Researcher: The target is an RNA-binding S4 domain-containing protein from the FCB group of bacteria, or possibly one domain of it.

Target sequence: MMRLDLYLKRCCLTKQRSEAKRACDNGIVEVDGQTAKAGRPVKVGQRLSISFLDQYLEVEITGLPMRNVSKTDARTYYEILRDDEREATDF

The binder is an antibody Fv, with each chain numbered sequentially.

Starting heavy and light chains: VH: EVQLVESGGGVVQPGGSLRLSCVASGFTSNILKSNWVRQAPGKGLEWVAFVRDLLDKKYYAESVRGRFTISRDDSKNTVFLQMDSLRPEDTAIYYCAKDSYDFDLGLYAAHMGHWGQGTLVTVSS VL: QSALTQPASVSGSPGQSITISCTGTTSDTGKLKGISWYQQHPGKAPKAIIFDGKYRPSGISNRFSGSKFGNTASLTISGLQAEDEADYYCAASIKKSIDLFGGGTKVTVL

In silico complex, binder last:
């Protein structure tokens, strides 16, 4: 198992681990449909979602990178289930 | 440091074609979109097209639909704009821009936070 | 034509505050979503100065502020300085997250 914030960073879904922690703390990251904290352990087969204001991303975890990897290699560690445009809310 | 560098601009006659390139460096996130934005001489900014970095979803302004094609080569960190059936009104500086998110503020709307220097396309009348 | 309407020009003296409006013109959406503001000096690429209506990217002076009232977003530049002389564009996602730019506003510092 791997911490959620480390997984997000290593899979290049955030630039930095601190960004992953902030996203989790702000409640936009879910694992298997539940809001998850940065330290939540994740494993293969779980569904991870990020709810941006203008985008909804949902992936299935297919592997856990044991080291930092390139942007291209990072994509081999998840399968994209949804990557949808969202209507941004008004101010 | 992040950087975007456009190339491929030039002079072409109406009905001609050009292919623009935008080489990206320093980006460590896969959840961005890559945009082309143009600016005709003395005019404002006009969004042209974007492509999602993860899935290859492509969107075009109505003024270029069917004539322009956006594409990616992830192995080279490059986004392309193939411009066919060019018209004098396509004359502009073409900018490559990538969206950014600001996680520090806890709001997650993207904005075009990274821009290249632009490349000039001139379609002779 | 742009679906976002900006005044063609705004001027002010050093130290004053100026406001640039950005009004949505499509009744079908009726709403401004994800408003950003971009500054462009002559011969340079645009630079984001406000996003999501009111937030400043890192490195942008707090003299720049954004707000919304009704279907109009506003950019305010307080303590106007000579370097603020530039073109300013609003941009919004009107449906399906496609960015649309306003026509631009030239700011002149007298």
């Amino acid at each position: 198992m791997m911490r959620l914030d480390l997984y997000l960073k290593r899979c290049c879904l955030t630039k930095q681990r601190s960004e992953a922690k902030r996203a989790c703390d702000n409640g936009i990251v879910e694992v298997d449909g539940q809001t998850a904290k940065a330290g939540r352990p994740v494993k293969v087969g779980q569904r991870l979602s990020i709810s941006f204001l203008d985008q909804y991303l949902e992936v299935e975890i297919t592997g856990l990178p044991m080291r930092n990897v390139s942007k291209t290699d990072a994509r081999t560690y998840y399968e994209i289930l949804r990557d949808d445009e969202r209507e941004a809310t008004d101010f | 440091e992040v950087q975007l560098v456009e190339s491929g601009g030039g002079v072409v006659q109406p009905g001609g074609s050009l292919r623009l390139s935008c080489v990206a460096s320093g980006f460590t996130s896969n959840i961005l979109k890559s945009n082309w934005v143009r600016q005709a001489p003395g005019k404002g900014l006009e969004w042209v097209a974007f492509v999602r970095d993860l899935l290859d979803k492509k969107y075009y302004a109505e003024s270029v639909r069917g004539r322009f094609t956006i594409s990616r080569d992830d192995s080279k960190n490059t986004v392309f704009l193939q411009m066919d059936s060019l018209r004098p009104e396509d004359t502009a500086i073409y900018y490559c821009a990538k969206d950014s998110y600001d996680f520090d503020l806890g709001l997650y709307a993207a904005h075009m936070g990274h821009w290249g220097q632009g490349t000039l396309v001139t379609v002779s009348s | 034509q742009s679906a976002l309407t900006q005044p063609a020009s705004v001027s002010g003296s050093p130290g004053q505050s100026i406001t640039i409006s950005c009004t949505g013109t499509t009744s079908d959406t009726g709403k401004l979503k994800g408003i950003s503001w971009y500054q462009q000096h002559p011969g340079k690429a645009p630079k984001a100065i406000i996003f999501d209506g009111k937030y400043r990217p890192s490195g942008i002076s707090n003299r720049f502020s954004g707000s919304k009232f009704g279907n109009t977003a506003s950019l305010t530049i307080s303590g106007l300085q000579a370097e603020d002389e530039a073109d300013y564009y609003c941009a919004a996602s009107i449906k399906k997250s496609i960015d649309l730019f306003g026509g631009g506003t030239k700011v002149t510092v007298l």

Where is the site?

Modeller: It spans the target's hydrophobic Leu13, Phe52 and Leu53, basic Lys71 and Arg75, acidic Asp54, Asp83 and Glu85, and the tail ending at Phe91. Every structure and effect I describe is computed, not measured.

Researcher: True or false: phenylalanine in place of heavy Ile31 strengthens predicted binding.

Modeller: False; predicted binding gets weaker. Isoleucine, in CDR-H1, nestles against target Leu13 and Phe52, while phenylalanine makes no lasting contact. The rigid ring probably fits that space poorly.

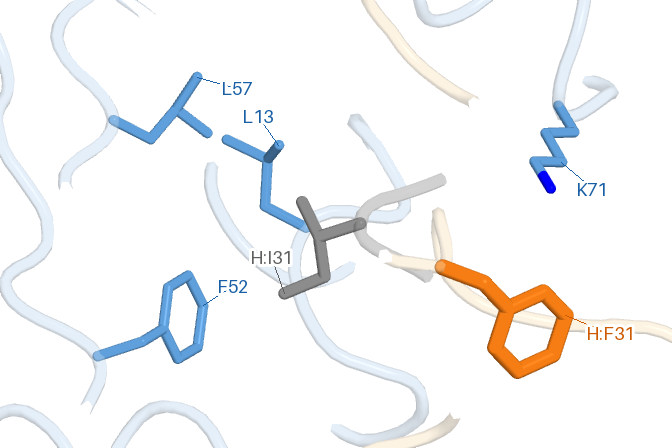
Phenylalanine in place of heavy Ile31 near target Leu13 and Phe52, with the old side chain gray, the new one orange and target residues blue. Each close-up shows one of several predicted models, with close polar atoms joined by dashes; the text goes by what most predictions agree on, which may be fewer bonds.

Researcher: What would you expect with glutamate in place of heavy Asn30, tyrosine in place of heavy Ile31, tryptophan in place of heavy Tyr101 and tyrosine in place of heavy Phe103?

Modeller: Expect much weaker binding. Asn30 hydrogen-bonds to the target's Cys12 and Lys71 backbones, and the other three surround target Phe52. Enlarging all three may crowd that patch, but this design cannot be placed reliably, so the cause is uncertain.

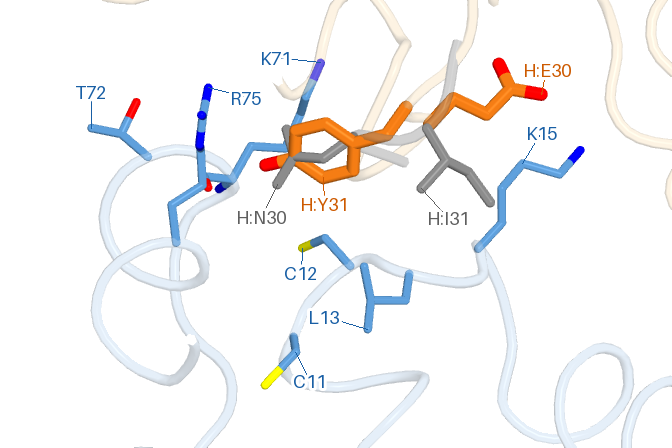
Glutamate and tyrosine in place of heavy Asn30 and Ile31, overlaid on the parent's pose near target Cys12, Leu13 and Lys71.

Researcher: Tell me plainly whether tyrosine in place of light Gly53 helps or harms.

Modeller: Harms, in the prediction. This CDR-L2 glycine only grazes target Phe91, and tyrosine finds no stable partner. The contacts explain little here.

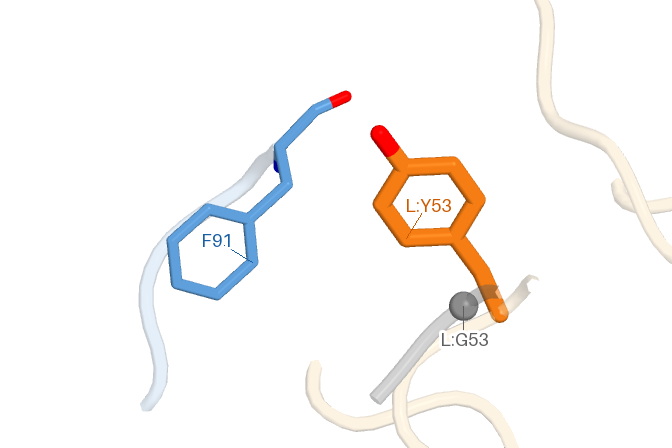
Tyrosine in place of light Gly53, with target Phe91.

Researcher: Is the design with threonine in place of heavy Leu55 and leucine in place of light Ser93 predicted to bind more strongly?

Modeller: Yes, it appears to. Threonine, in CDR-H2, keeps leucine's contacts with target Ile80 and Asp83 and adds a hydrogen bond to Asp83. Its methyl and hydroxyl plausibly suit that half-greasy, half-charged surface. Light Leu93 brushes target Asp54 and Ala88, where serine made no regular contact. Either mutation could be responsible, and both enter the parent sequence.

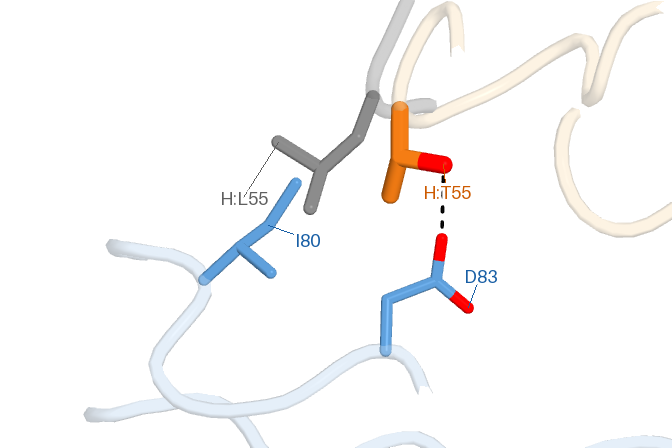
Threonine in place of heavy Leu55, with target Ile80 and Asp83.

Researcher: With glutamate in place of heavy Asn30, threonine in place of heavy Ile31 and tyrosine in place of light Lys96, is binding tightened or loosened?

Modeller: Loosened, by the look of the prediction. Glutamate forms salt bridges with target Lys71 and Arg75, but threonine loses target Leu13 and tyrosine scarcely reaches target Glu85, where lysine rested. Those losses may outweigh the new charge pairs.

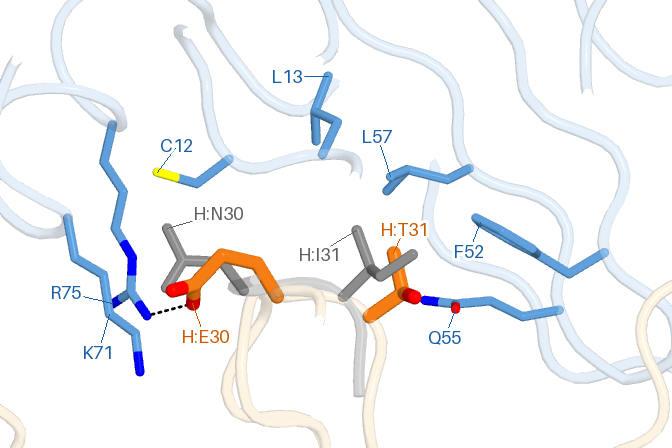
Glutamate and threonine in place of heavy Asn30 and Ile31, with target Leu13, Phe52, Lys71 and Arg75.

Researcher: True or false: histidine in place of light Ile94 strengthens predicted binding.

Modeller: False; it is essentially unchanged in the model. This CDR-L3 isoleucine has no consistent contact, and histidine merely skims target Ala88.

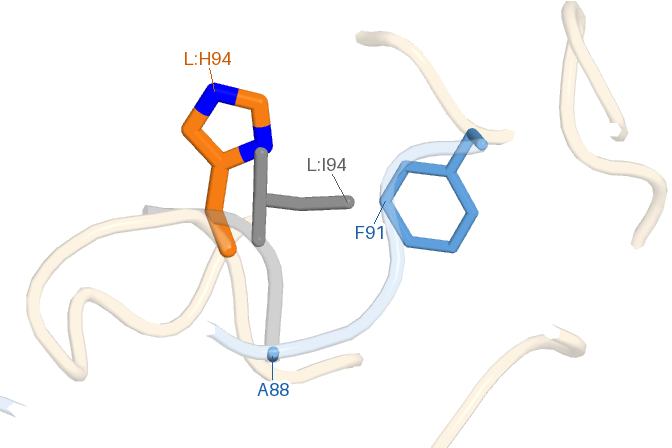
Histidine in place of light Ile94, with target Ala88 and Phe91.

Researcher: What would you expect with serine in place of heavy Asn30, phenylalanine in place of heavy Asp53, glutamate in place of heavy Ala110 and glutamine in place of light Lys96?

Modeller: Expect far weaker binding, with no dependable pose. In the parent sequence, heavy Asp53 hydrogen-bonds through its backbone to target Arg75, heavy Ala110 lies near target Asp54, and light Lys96 meets target Glu85. Adding an acid and removing a base beside those target acids could hurt, though no mutation is isolated.

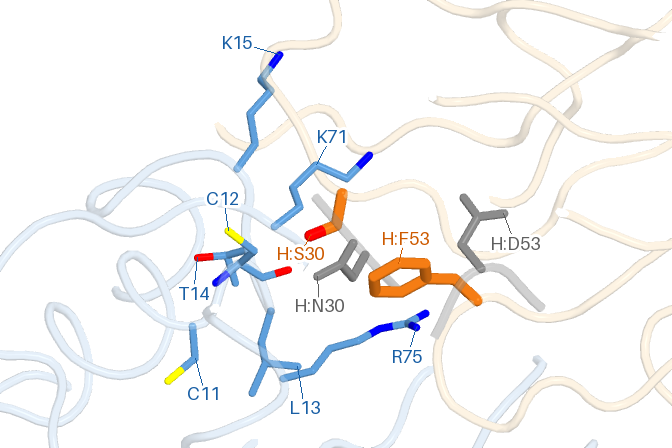
Serine and phenylalanine in place of heavy Asn30 and Asp53, overlaid on the parent's pose near target Cys12, Lys71 and Arg75.

Researcher: Tell me plainly whether valine in place of heavy Leu107 helps or harms.

Modeller: Helps, by the prediction, so it joins the parent sequence. Neither residue holds a contact with the target. Elsewhere, heavy Tyr101 settles against target Asp54 while heavy Lys33 loses its salt bridge there. The effect seems indirect, perhaps through the shape of CDR-H3.

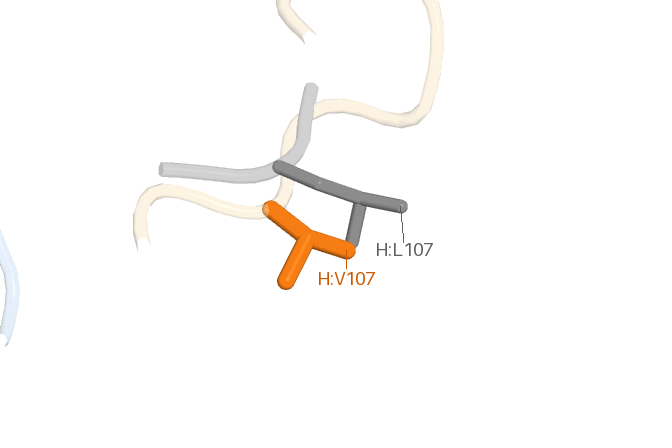
Valine in place of heavy Leu107, with no target residue close enough to draw.

Researcher: Is the design with leucine in place of heavy Ile31 predicted to bind more strongly?

Modeller: No, it appears comparable, and the parent sequence stands. Leucine keeps both target Leu13 and Phe52, which phenylalanine and threonine did not. That suggests a preference for a medium-sized aliphatic side chain.

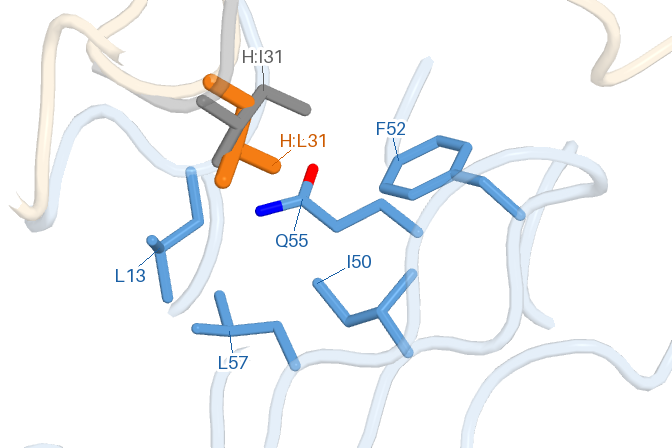
Leucine in place of heavy Ile31, with target Leu13 and Phe52.

Researcher: With leucine in place of heavy Tyr101 and isoleucine in place of heavy Tyr108, is binding tightened or loosened?

Modeller: Predicted to loosen. Leucine still meets target Phe52 but lacks the hydroxyl for hydrogen bonds to target Asp54 and Gln55. Isoleucine keeps target Ile28 but loses Asn26, Phe52 and the backbone pairing with Leu53. Either set of losses could matter.

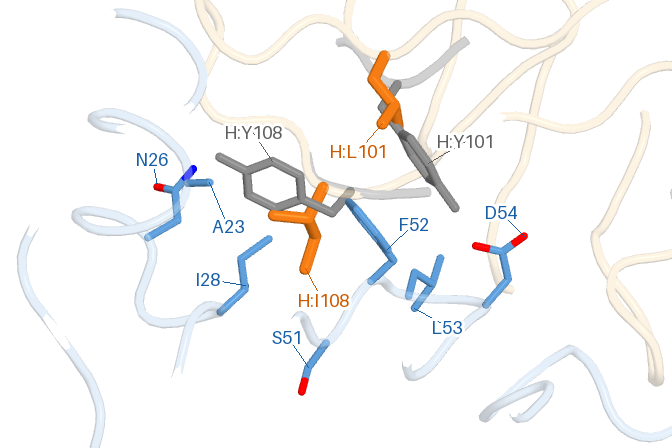
Leucine and isoleucine in place of heavy Tyr101 and Tyr108, with target Asn26, Ile28, Phe52 and Asp54.

Researcher: True or false: glutamate in place of heavy Phe27, arginine in place of heavy Phe103 and asparagine in place of light Leu93 strengthen predicted binding.

Modeller: False; modelled binding gets weaker. Heavy Phe103 lies across target Thr14, Glu19, Ala23 and Phe52, whereas arginine offers only a backbone hydrogen bond to target Arg22. Asparagine loosens the hold on target Asp54 and loses Thr89. Position 27 is peripheral either way. Lost packing is a likely cause.

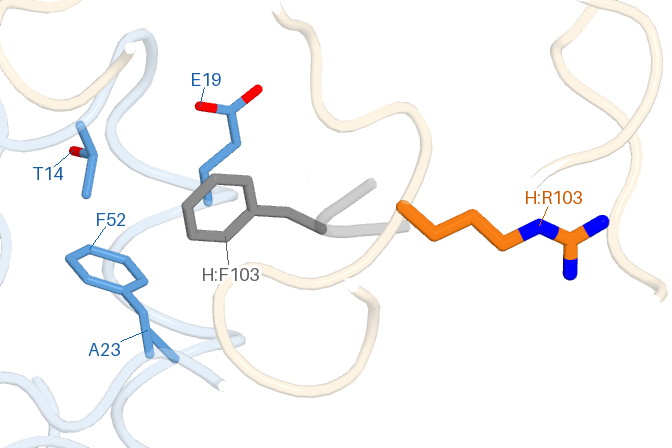
Arginine in place of heavy Phe103, with target Thr14, Glu19, Ala23 and Phe52.

Researcher: What would you expect with tryptophan in place of heavy Tyr108 and threonine in place of light Ser97?

Modeller: Expect roughly unchanged binding. Tryptophan keeps the backbone pairing with target Leu53 and reaches Ala23, but gives up Phe52 and the hydrogen bond to Asn26. Threonine loses serine's bonds to target Asp54 and Glu85. New contacts elsewhere may compensate.

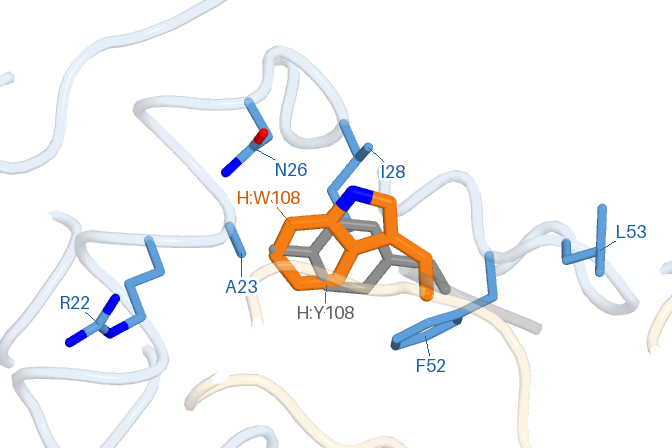
Tryptophan in place of heavy Tyr108, with target Ala23, Asn26, Ile28 and Leu53.

Researcher: Tell me plainly whether proline in place of light Ile94 helps or harms.

Modeller: Neither, really, in the prediction. Isoleucine's contact with target Phe91 in the current parent goes, while light Lys33 and Leu93 gain target Leu53. The position seems tolerant.

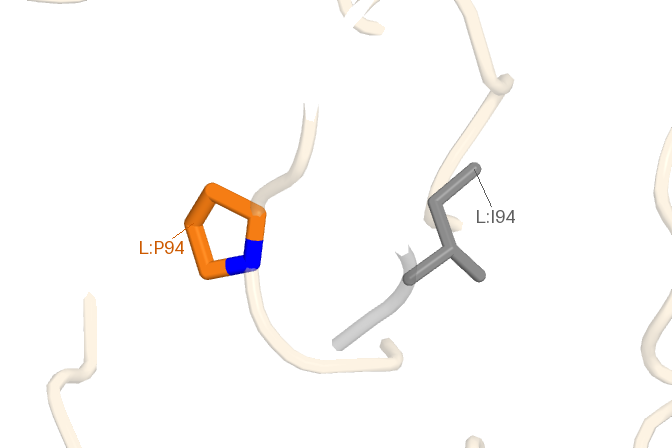
Proline in place of light Ile94, with the old binder overlaid on the new pose and no target residue close enough to draw.

Researcher: Is the design with isoleucine in place of heavy Asn30, tyrosine in place of light Gly34 and arginine in place of light Lys96 predicted to bind more strongly?

Modeller: Yes, and it becomes the parent sequence. Isoleucine preserves the backbone pairing with target Cys12 and adds packing there, though the hydrogen bond to target Lys71 goes. Tyrosine, in CDR-L1, covers target Leu53 and Ala88, which glycine left alone. Arginine, like lysine, hardly reaches target Glu85. More buried nonpolar surface may explain the combined gain.

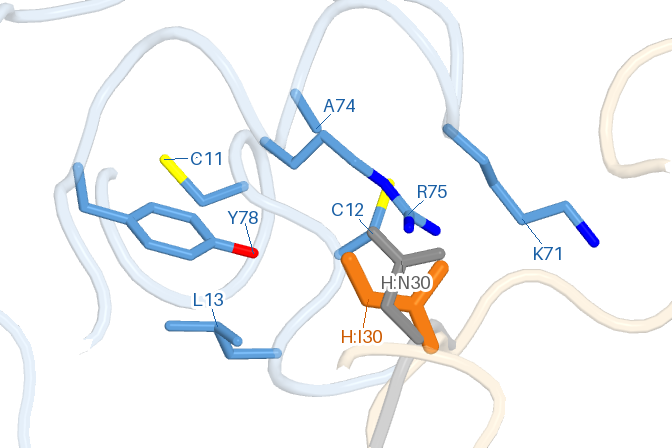
Isoleucine in place of heavy Asn30, with target Cys12, Lys71 and Arg75.

Researcher: With asparagine in place of heavy Ile30, serine in place of heavy Ala109 and serine in place of light Leu93, is binding tightened or loosened?

Modeller: Loosened, going by the model. Asparagine regains its hydrogen bond to target Lys71 but loses packing against Cys12. Heavy Ser109 still meets target Leu53, while light Ser93 loses target Asp54. All three exchange nonpolar for polar, which may be the shared cost.

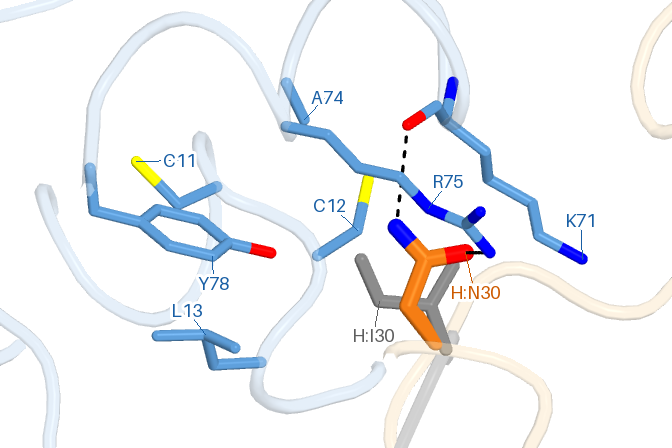
Asparagine in place of heavy Ile30, with target Cys12, Lys71 and Arg75.

Researcher: True or false: tyrosine in place of heavy Ser29, leucine in place of heavy Ile31, isoleucine in place of heavy Tyr108 and lysine in place of light Tyr55 strengthen predicted binding.

Modeller: True, predicted binding improves, and all four enter the parent sequence. Tyrosine leans on target Lys15, which serine only brushed. Leucine keeps target Leu13 and Phe52, and light position 55 stays out of contact. Isoleucine retains only the backbone pairing with target Leu53, so that ring seems dispensable here. This hints that losing heavy Tyr101 caused the earlier double mutation's drop, although the backgrounds differ.

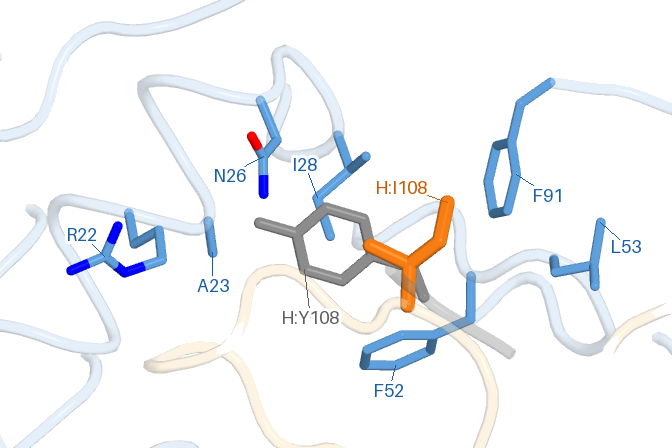
Isoleucine in place of heavy Tyr108, with target Asn26, Ile28, Phe52 and Leu53.

Researcher: What would you expect with serine in place of heavy Asp102?

Modeller: Expect about the same binding, so aspartate stays. Serine removes a negative charge near target Glu19 but makes no contact itself. That repulsion may simply be mild.

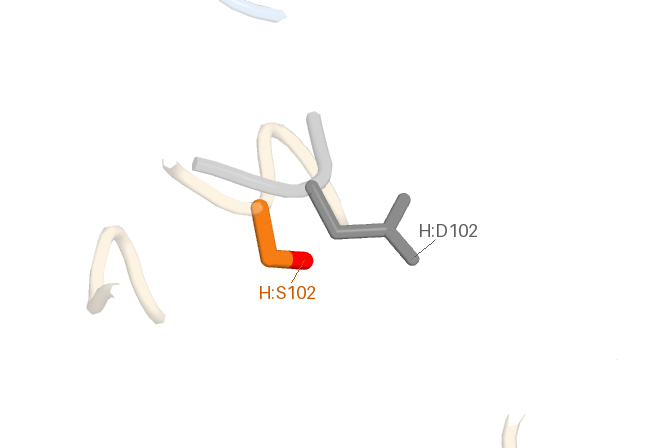
Serine in place of heavy Asp102, with no target residue close enough to draw.

Researcher: Tell me plainly whether this helps or harms: glycine in place of heavy Thr28, tyrosine in place of heavy Lys57, glutamate in place of heavy Asp104 and valine in place of light Tyr34.

Modeller: Harms, heavily, in the prediction. Glutamate gains a salt bridge with target Arg22, and position 28 stays marginal. But heavy Tyr57 swaps lysine's hold on target Asp83 for a hydrogen bond to Glu85, and valine scarcely reaches target Leu53 and Phe91, which tyrosine covered. Heavy Arg52 also shifts to target Asp83, losing its bonds to Asp54, Gln55 and Glu85. That disruption may outweigh the gain.

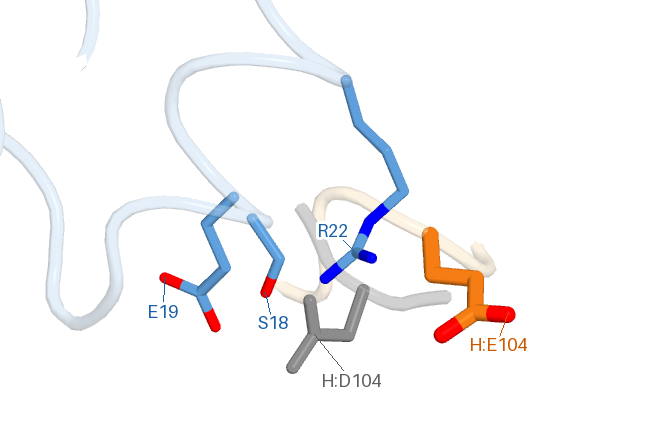
Glutamate in place of heavy Asp104, with target Ser18, Glu19 and Arg22.

Researcher: Which design comes out best?

Modeller: The current parent sequence, predicted to bind far better than the start, with a confidently modelled interface. It carries heavy Tyr29, Ile30, Leu31, Thr55, Val107 and Ile108, and light Tyr34, Lys55, Leu93 and Arg96.

Final heavy and light chains: VH: EVQLVESGGGVVQPGGSLRLSCVASGFTYILLKSNWVRQAPGKGLEWVAFVRDLTDKKYYAESVRGRFTISRDDSKNTVFLQMDSLRPEDTAIYYCAKDSYDFDLGVIAAHMGHWGQGTLVTVSS VL: QSALTQPASVSGSPGQSITISCTGTTSDTGKLKYISWYQQHPGKAPKAIIFDGKKRPSGISNRFSGSKFGNTASLTISGLQAEDEADYYCAALIKRSIDLFGGGTKVTVL

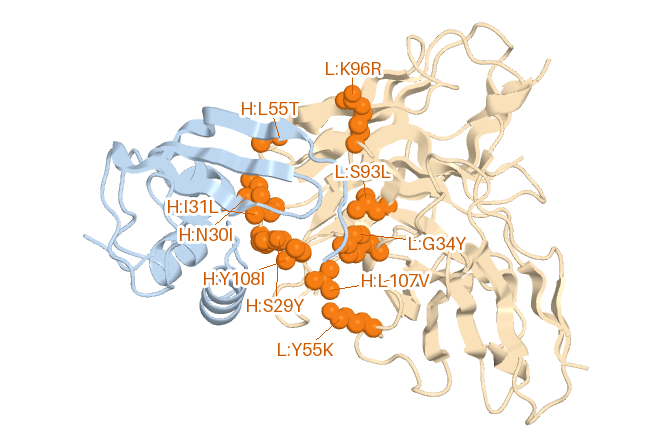
The final complex, with the target pale blue, the binder pale orange and side chains that differ from the start as orange spheres.

Researcher: What does this target want from a binder?

Modeller: The predictions favor a close-fitting nonpolar cover over target Leu13, Phe52 and Leu53: isoleucine or leucine at heavy 31, tyrosine at heavy 101, phenylalanine at heavy 103, tyrosine at light 34 and leucine at light 93. Heavy 30 and 108 pair with the target's backbone, and isoleucine serves at both.

Around target Asp54, Asp83 and Glu85, they favor bases and hydroxyls, as in heavy Arg52, Thr55, Lys57 and Tyr101. They disfavor an aromatic ring at heavy 31, tyrosine at light 53, and giving up packing for polar contacts, even salt bridges. Most of these preferences come from combined mutations, so the credit for individual residues remains an inference.